The target is uroporphyrinogen decarboxylase, an enzyme of heme biosynthesis. The site addressed here combines a helical patch with several loops, and the binder is an 86-residue helical minibinder.

Target sequence: MEIKKDIMTSKERVAAFLEGKPLDRIVAMPIVTSNTAQLIGKSQKDFQLNSEVMTKSHIAGFEKFGYDLLYLFTNCSYLAEAMGQKLVYFENEPASCRDPVVKTPEDISKINVAEGYEANLPVYYEAIEMIQKEIGDQVNVAVCFSGPFSTASTLRGHEQFIKDTYNNPELCHELMKMATESAKNFITEVVKRGAIPIILEPLSSGSLISPRSFKQFSKPYITELVEHAHELGTIIPLHICEKTTKIIDQMSETGADVLSIDLCDLEVAKEKVSGKSVILGNVSPSDDLLFGPVERIHETCKNLIEIMDGFKPGFILSTGCETSDKVPMENIQALMDSARYYGVNEDFQNQV

Starting binder: DEEEERLIYFGRRLFGLDEETVEEKIDDFDYDFYLMYFFRELSNRFEDDDDIDDDELDDFLEDFARRFGLDDDDADYLRRLYRRIR

This is the structural model for those sequences.
Amino acid sequence: MEIKKDIMTSKERVAAFLEGKPLDRIVAMPIVTSNTAQLIGKSQKDFQLNSEVMTKSHIAGFEKFGYDLLYLFTNCSYLAEAMGQKLVYFENEPASCRDPVVKTPEDISKINVAEGYEANLPVYYEAIEMIQKEIGDQVNVAVCFSGPFSTASTLRGHEQFIKDTYNNPELCHELMKMATESAKNFITEVVKRGAIPIILEPLSSGSLISPRSFKQFSKPYITELVEHAHELGTIIPLHICEKTTKIIDQMSETGADVLSIDLCDLEVAKEKVSGKSVILGNVSPSDDLLFGPVERIHETCKNLIEIMDGFKPGFILSTGCETSDKVPMENIQALMDSARYYGVNEDFQNQV
Amino acid sequence: DEEEERLIYFGRRLFGLDEETVEEKIDDFDYDFYLMYFFRELSNRFEDDDDIDDDELDDFLEDFARRFGLDDDDADYLRRLYRRIR
């Protein structure tokens, strides 16, 4: 396999992609986050709580792999933490919520709409600023955060929240409205610093709730966040992991500029999304990245590039979900090598 | 065990839970946790099918119960919950 050198910077490539201009290779944005802490010998805990560690880890990952976006993300619960949820921090795992704060409807008085500077939110703002100063001319920075359904679910307890959608929908909406306002405030602070906000909605995946429930409980609030981001003048990707074939049309209808997908039938996605949103994905985080040999990853990437060739408004090669800390570094490299072999624009390469 | 590894993956990836919390849910047979995992497995098994007949559900529950060591009372509970929230 003859790997071609990158000619454009990651930032130039993404800009050209968004403008519909020729690229040196396809855009490749594997979702690489806390796994980079090991590159500088730091713990997952330090990665989550120390903006310098978060910054140096992401820079090290970029220097090693040269991917086209930095995804600042540590855990699914940090916006809920900013609203008043207590989390537990671990040395080698993302922080988690062991004791949801809203045990009864009256417990809503124990949480607040986050204004943007509570808890550990400033760690992200500081990391954005430091990364932008050091390599912001080479690569864009994004920040991933849980959307309203997933944030409300953290505050209430995930299993209970899903049952509430049937038994107490008014409580679900009340929590999601607070989470939506909190997310808007966070988006504002992220966009002020030149970073791209990315909505994560794992709890409203088709693996967990029906398309009808997604329409009723998740889609309206995602749409509100998208409208807010657009008013601020930025694009906003939407990521929903696991099964999304039955909701991909609704994901597009939120107005999200990029749909980051995992277990989704790509022919259905192409049909439903054509002309509306960029598709990003979907190398399997387990079957390919965690457990597969390099050769499987090359084959998967080759097939994705072929299947998605010519899709409008565009396709970005990526993973289906966040790469775990157990994913071999060579498997991340294999995705990037595939972009630099199968995704190369021969016409562009020949002009240089 | 592969089945436990899948449950750990599910709890960590979708719910953002730490491994110890997921292991406790497995060890204590947390019905709500297993119900969510059951629906995920059911969705994967039947893909786009919104309507599953009673024989298909029975076969799936028997297989699920065998894979995870569930007794008849636990399996009956999952069946009742499925019927309630479907």

The target's helical patch includes H158, E159, I162, K163 and Y166, while its loops present hydrophobic L203 and L208 and charged E93, R98, E242 and E322. At the start, the binder's first helix lies against target L208 and H158, and the turn into its second helix meets target E93 and R98. Its third helix runs from target K163 to E242, and its fifth reaches target Y166.

All structures and outcomes here are computed rather than measured, with each effect resting on how a structure prediction model rates the interface. Each mutant is built on and compared with the working design, the best one up to that point.

## Mutant 1: F15L

F15L puts a smaller, aliphatic side chain at the end of the binder's first helix. The phenylalanine rests against target H158, L203 and L208, and its backbone hydrogen-bonds to H158.

Computed binding goes up, and F15L enters the working design. Leucine keeps both the packing and the hydrogen bond with target H158 but gives up L203 and L208. Binder L14 now reaches target P202, and the backbone hydrogen bond from binder I85 to target Y166 drops out in this comparison. The smaller residue may let the helix settle more comfortably, despite touching less of the target itself.

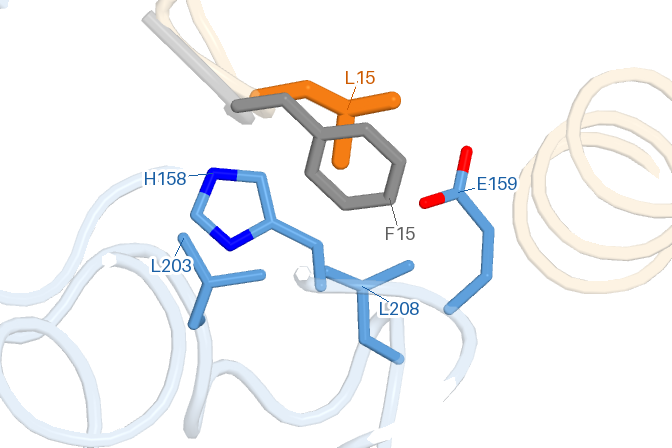
F15L, with the old side chain in gray, the new one in orange, and target H158, E159, L203 and L208 in blue. Dashes in these pictures mark polar contacts in a single prediction; the text counts only contacts that most of the models share.

## Mutant 2: L14M

L14M replaces a branched side chain in the first helix with a longer, more flexible one. The leucine sits among target P202, L208 and E242.

The mutant ranks worse, so the working design keeps its leucine. The prediction cannot place this binder reliably on the target, which leaves no trustworthy contacts to explain the loss.

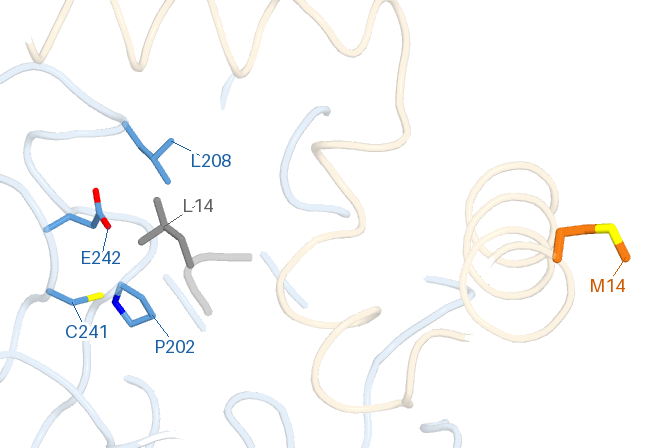
L14M, with the mutant laid onto the earlier design's pose beside target P202, L208, C241 and E242.

## Mutant 3: S43N

In the third helix, S43N exchanges a short hydroxyl side chain for an amide. The serine only grazes target G206, S207 and K243.

The result is a predicted gain, and the change is carried forward. Binder N43 lies against target S207 and hydrogen-bonds to its backbone, while binder N44 gains a hydrogen bond to the same residue. Loops often leave backbone groups free for a partner, and asparagine probably has the reach to meet one that serine falls short of.

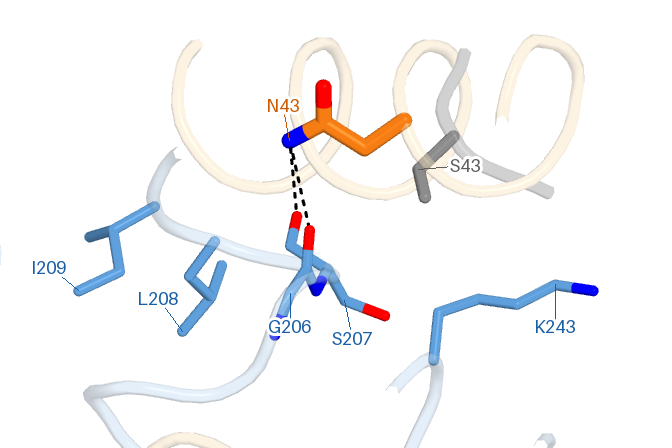
S43N beside target G206, S207, L208, I209 and K243.

## Mutant 4: L81W and I85L

L81W and I85L arrive together in the fifth helix. Binder L81 has no consistent contact with the target, while I85 leans on target Y166, with a backbone hydrogen bond to it that comes and goes between predictions.

Computed binding rises sharply, and both changes join the working design. W81 lies against target K163 and Y166, and L85 meets target I162 and hydrogen-bonds through its backbone to target S210. New hydrogen bonds also link binder Y77 to target K163 and the backbone of binder D49 to target K246, while binder R13 loses its salt bridge with target E322. The broad indole plausibly covers surface that leucine could not reach, although this mutant alone cannot divide the credit between the changes.

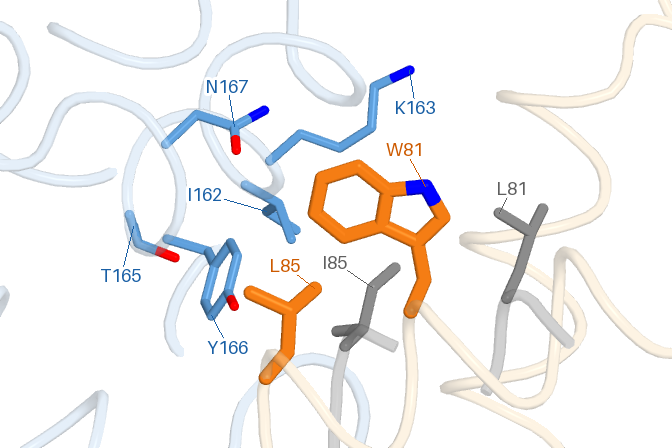
L81W and I85L with target I162, K163, T165, Y166 and N167.

## Mutant 5: L14M

L14M now appears in a binder that also carries N43, W81 and L85. The leucine still touches target P202, L208 and E242.

Computed binding is about level, and the change is not kept. Methionine contacts target L208 and E242 and trades P202 for C241. The added contacts elsewhere may make the binder more tolerant of this change, but methionine offers no predicted advantage in either background.

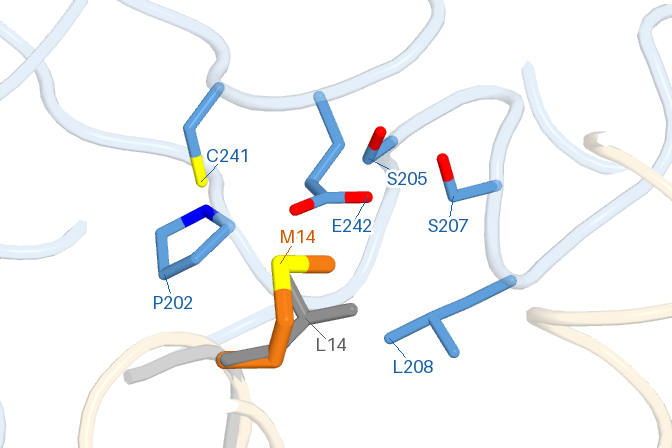
L14M among target P202, S205, S207, L208, C241 and E242.

## Mutant 6: E2P

E2P places a proline at the beginning of the first helix, where the glutamate makes no lasting contact with the target.

The ranking hardly moves, and E2 stays. Proline is likewise clear of the target. It is usually tolerated in the first turn of a helix, which, together with its distance from the site, probably accounts for the result.

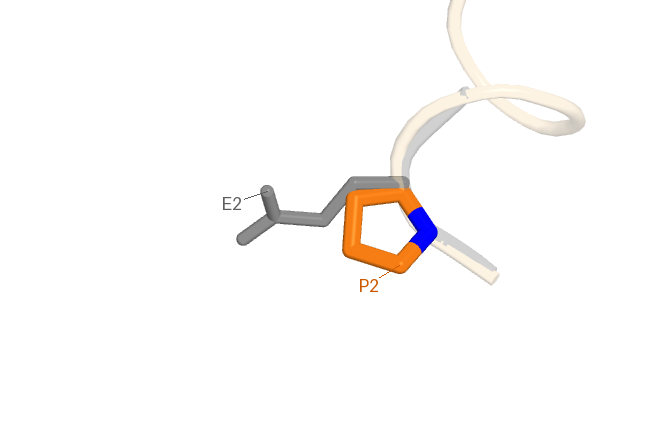
E2P, with no target residue near enough to be drawn.

## Mutant 7: E19L

E19L removes a negative charge from the second helix. The glutamate sits near the similarly charged target E93, to which its backbone also hydrogen-bonds.

There is no clear predicted gain or loss, so the working design retains E19. Leucine preserves the backbone hydrogen bond, but binder D18 now lies close to target E93. One repulsion may simply replace another, or the side chain at position 19 may matter little.

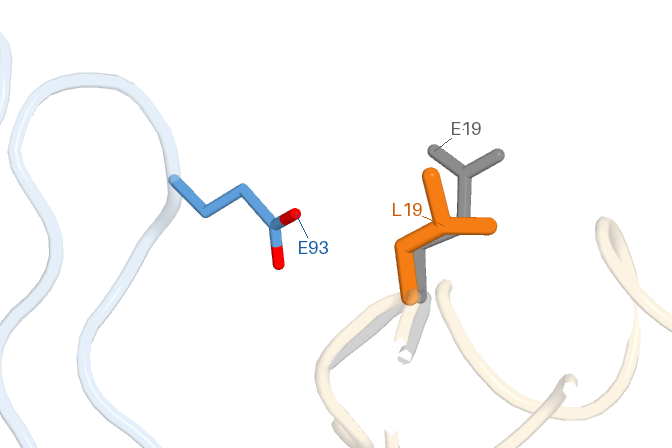
E19L next to target E93.

## Mutant 8: R84I

Near the end of the fifth helix, R84I swaps a long, charged residue for a branched hydrophobic one. The arginine lies against target Y166.

The mutant ranks about the same and is set aside. Isoleucine also touches target Y166, suggesting that this contact relies on nonpolar surface either residue can supply and does not need the charge.

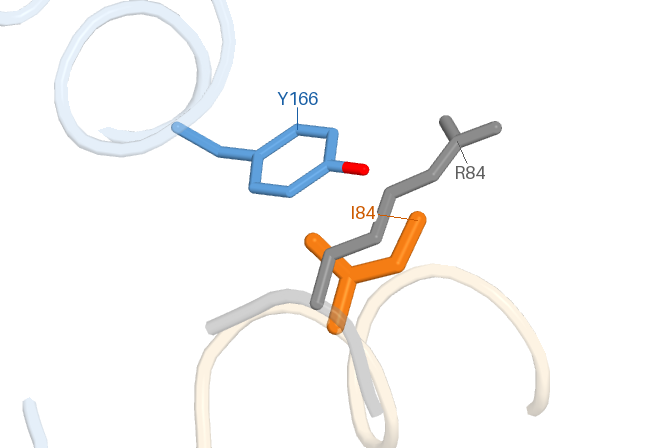
R84I next to target Y166.

## Mutant 9: D49L and L85V

D49L alters the loop after the third helix, where the aspartate's backbone hydrogen-bonds to target K246. L85V shortens a residue that touches target I162 and makes a backbone hydrogen bond to target S210.

Computed binding goes down, and neither change is kept. L49 has no stable partner, and V85 contacts target Y166 in place of I162 and S210. The third helix also rearranges its hydrogen bonds: binder R40 and N44 lose those to target S207 and E242, respectively, while the backbones of binder N43 and N44 gain bonds to target K246 and K243. Binder R12 loses a salt bridge with target E93 as well. Such scattered effects suggest a shift in how the binder sits, which either change could cause.

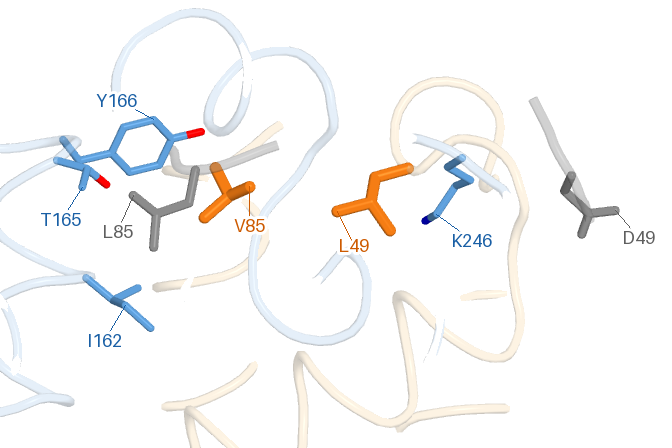
D49L and L85V with target I162, T165, Y166 and K246.

## Mutant 10: L35Y and N44Y

L35Y and N44Y add two aromatic rings to the third helix. Binder L35 rests on target K163, while N44 hydrogen-bonds to target S207 and E242 and touches K243.

The predicted loss is large, and the working design stands. Y35 makes no regular contact with the target. Y44 keeps target E242 and K243 and reaches L263, but its bond to S207 is gone, as is the backbone bond between binder R40 and target S207. Binder L85 picks up contact with target Y166. The rings may be too bulky for this face of the helix, though their separate effects are unknown.

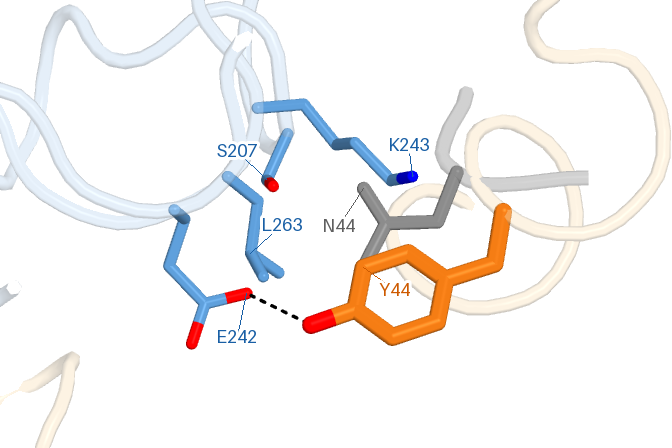
N44Y with target S207, E242, K243 and L263.

## Mutant 11: N43F and Y77Q

N43F replaces the third-helix amide that hydrogen-bonds to the backbone of target S207. Y77Q replaces the fifth-helix tyrosine that hydrogen-bonds to target K163.

The pair ranks worse and is dropped. F43 spreads along target S207, L208, I209 and S210 without the hydrogen bond, and Q77 falls out of regular contact. Also lost are the salt bridge from binder K25 to target E159 and the contact of binder L85 with target I162. Broader packing apparently fails to make up for the missing polar interactions, but the loss cannot be assigned to either change alone.

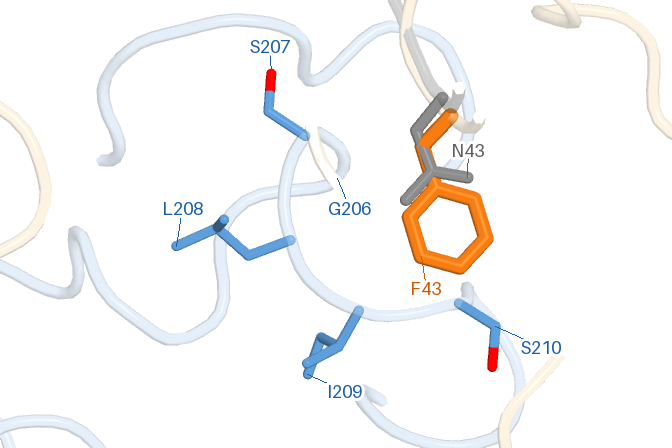
N43F along target G206, S207, L208, I209 and S210.

## Mutant 12: R86N

R86N makes the binder's C-terminal side chain shorter and neutral. The arginine only brushes target S210 and R212.

Computed binding is essentially unchanged, and R86 remains. Asparagine keeps a marginal contact with target S210, as befits a peripheral position. Binder L85 loses both its packing against target I162 and its backbone bond to target S210 at no evident cost, which suggests that those contacts are not decisive.

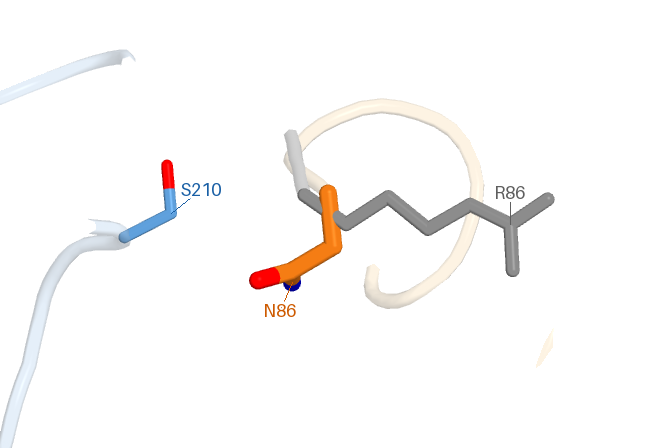
R86N near target S210.

## Mutant 13: W81Y

W81Y substitutes a smaller aromatic residue in the fifth helix, where tryptophan spans target K163 and Y166.

Computed binding falls steeply, so tryptophan stays. Tyrosine still lies against target K163 and even hydrogen-bonds to its backbone, but it no longer covers Y166. Binder L85 also loses its bond to target S210, though that happens without penalty in R86N. The likelier cause is the loss of the indole's broad packing, which a new hydrogen bond does not seem to replace.

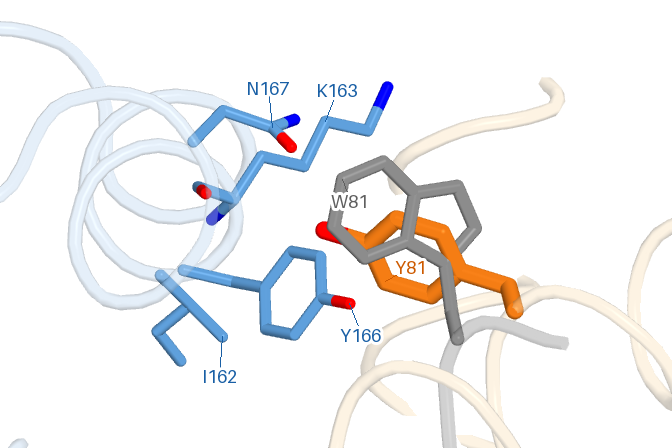
W81Y with target I162, K163, Y166 and N167.

## Mutant 14: W81M

W81M puts a flexible, nonaromatic side chain in place of the same indole against target K163 and Y166.

This mutant ranks far worse and is not carried forward. Methionine only skims target K163 and misses Y166, and binder Y77 loses its hydrogen bond to K163. Leucine, tyrosine and methionine all fail to span this patch, so the size and flat shape of tryptophan appear to matter beyond hydrophobicity or aromaticity alone.

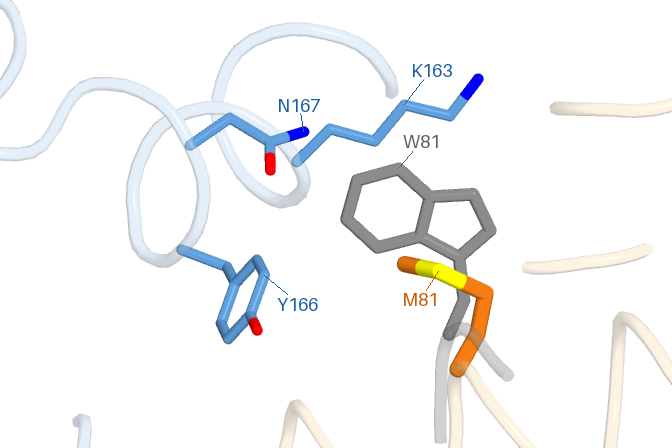
W81M with target K163, Y166 and N167.

## Mutant 15: L15M

L15M lengthens the side chain at the end of the first helix. The leucine touches target H158 and hydrogen-bonds to it through the backbone.

Predicted binding holds steady, and the working design keeps L15. Methionine preserves both interactions and adds contact with target E159, while binder M36 loses touch with target H158 and binder D18 comes near the like charge of target E93. With leucine ahead of phenylalanine earlier and level with methionine here, the position seems to suit a medium-sized aliphatic residue.

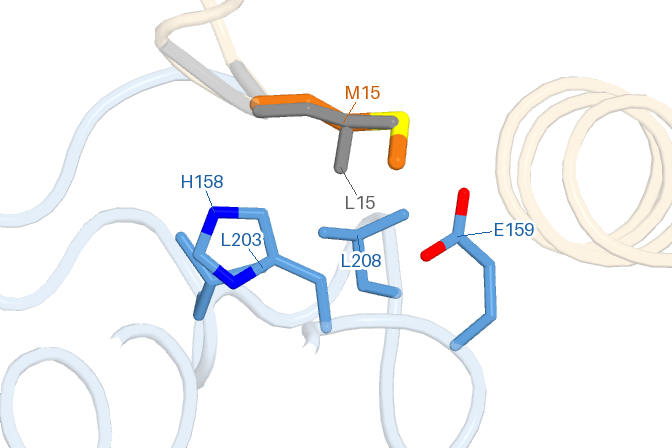
L15M with target H158, E159, L203 and L208.

## The resulting design

The best design overall is mutant 4, which carries F15L, S43N, L81W and I85L. It ranks far better than the starting binder, and its interface is predicted with confidence.

Final binder: DEEEERLIYFGRRLLGLDEETVEEKIDDFDYDFYLMYFFRELNNRFEDDDDIDDDELDDFLEDFARRFGLDDDDADYLRRWYRRLR

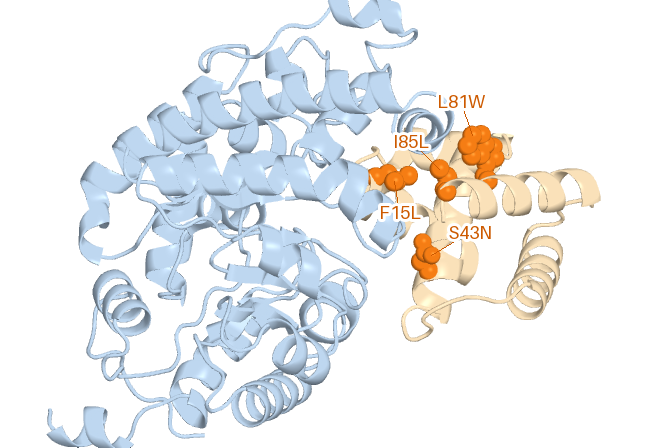
The whole final complex, with the target in pale blue, the binder in pale orange and the side chains that differ from the start as orange spheres.

## What the predictions favor

The clearest preference is for tryptophan at binder position 81, lying across target K163 and Y166. Binder L35 and Y77 also engage target K163, and binder L85 meets target I162. These three are reasonable to retain, although each is changed only as part of a pair.

At target S207, the predictions favor a modest polar side chain that reaches the loop backbone, as asparagine does at binder position 43, with binder N44 and R40 extending the hydrogen bonding. In the binder's first helix, they favor leucine or methionine at position 15 against target H158, and give no reason to replace L14 against target L208. Salt bridges from binder D18 and E20 to target R98, binder D32 to target K163 and binder R40 to target E242 appear in both the starting and final designs, but their worth is untested.

The changes at binder positions 2, 19, 84 and 86 make little computed difference, so these look like places with some freedom. The predictions caution against aromatic rings at positions 35, 43 and 44, and against D49L, Y77Q and L85V, though all of that evidence comes from paired changes. Most firmly, they argue against replacing the tryptophan at position 81 with a smaller side chain.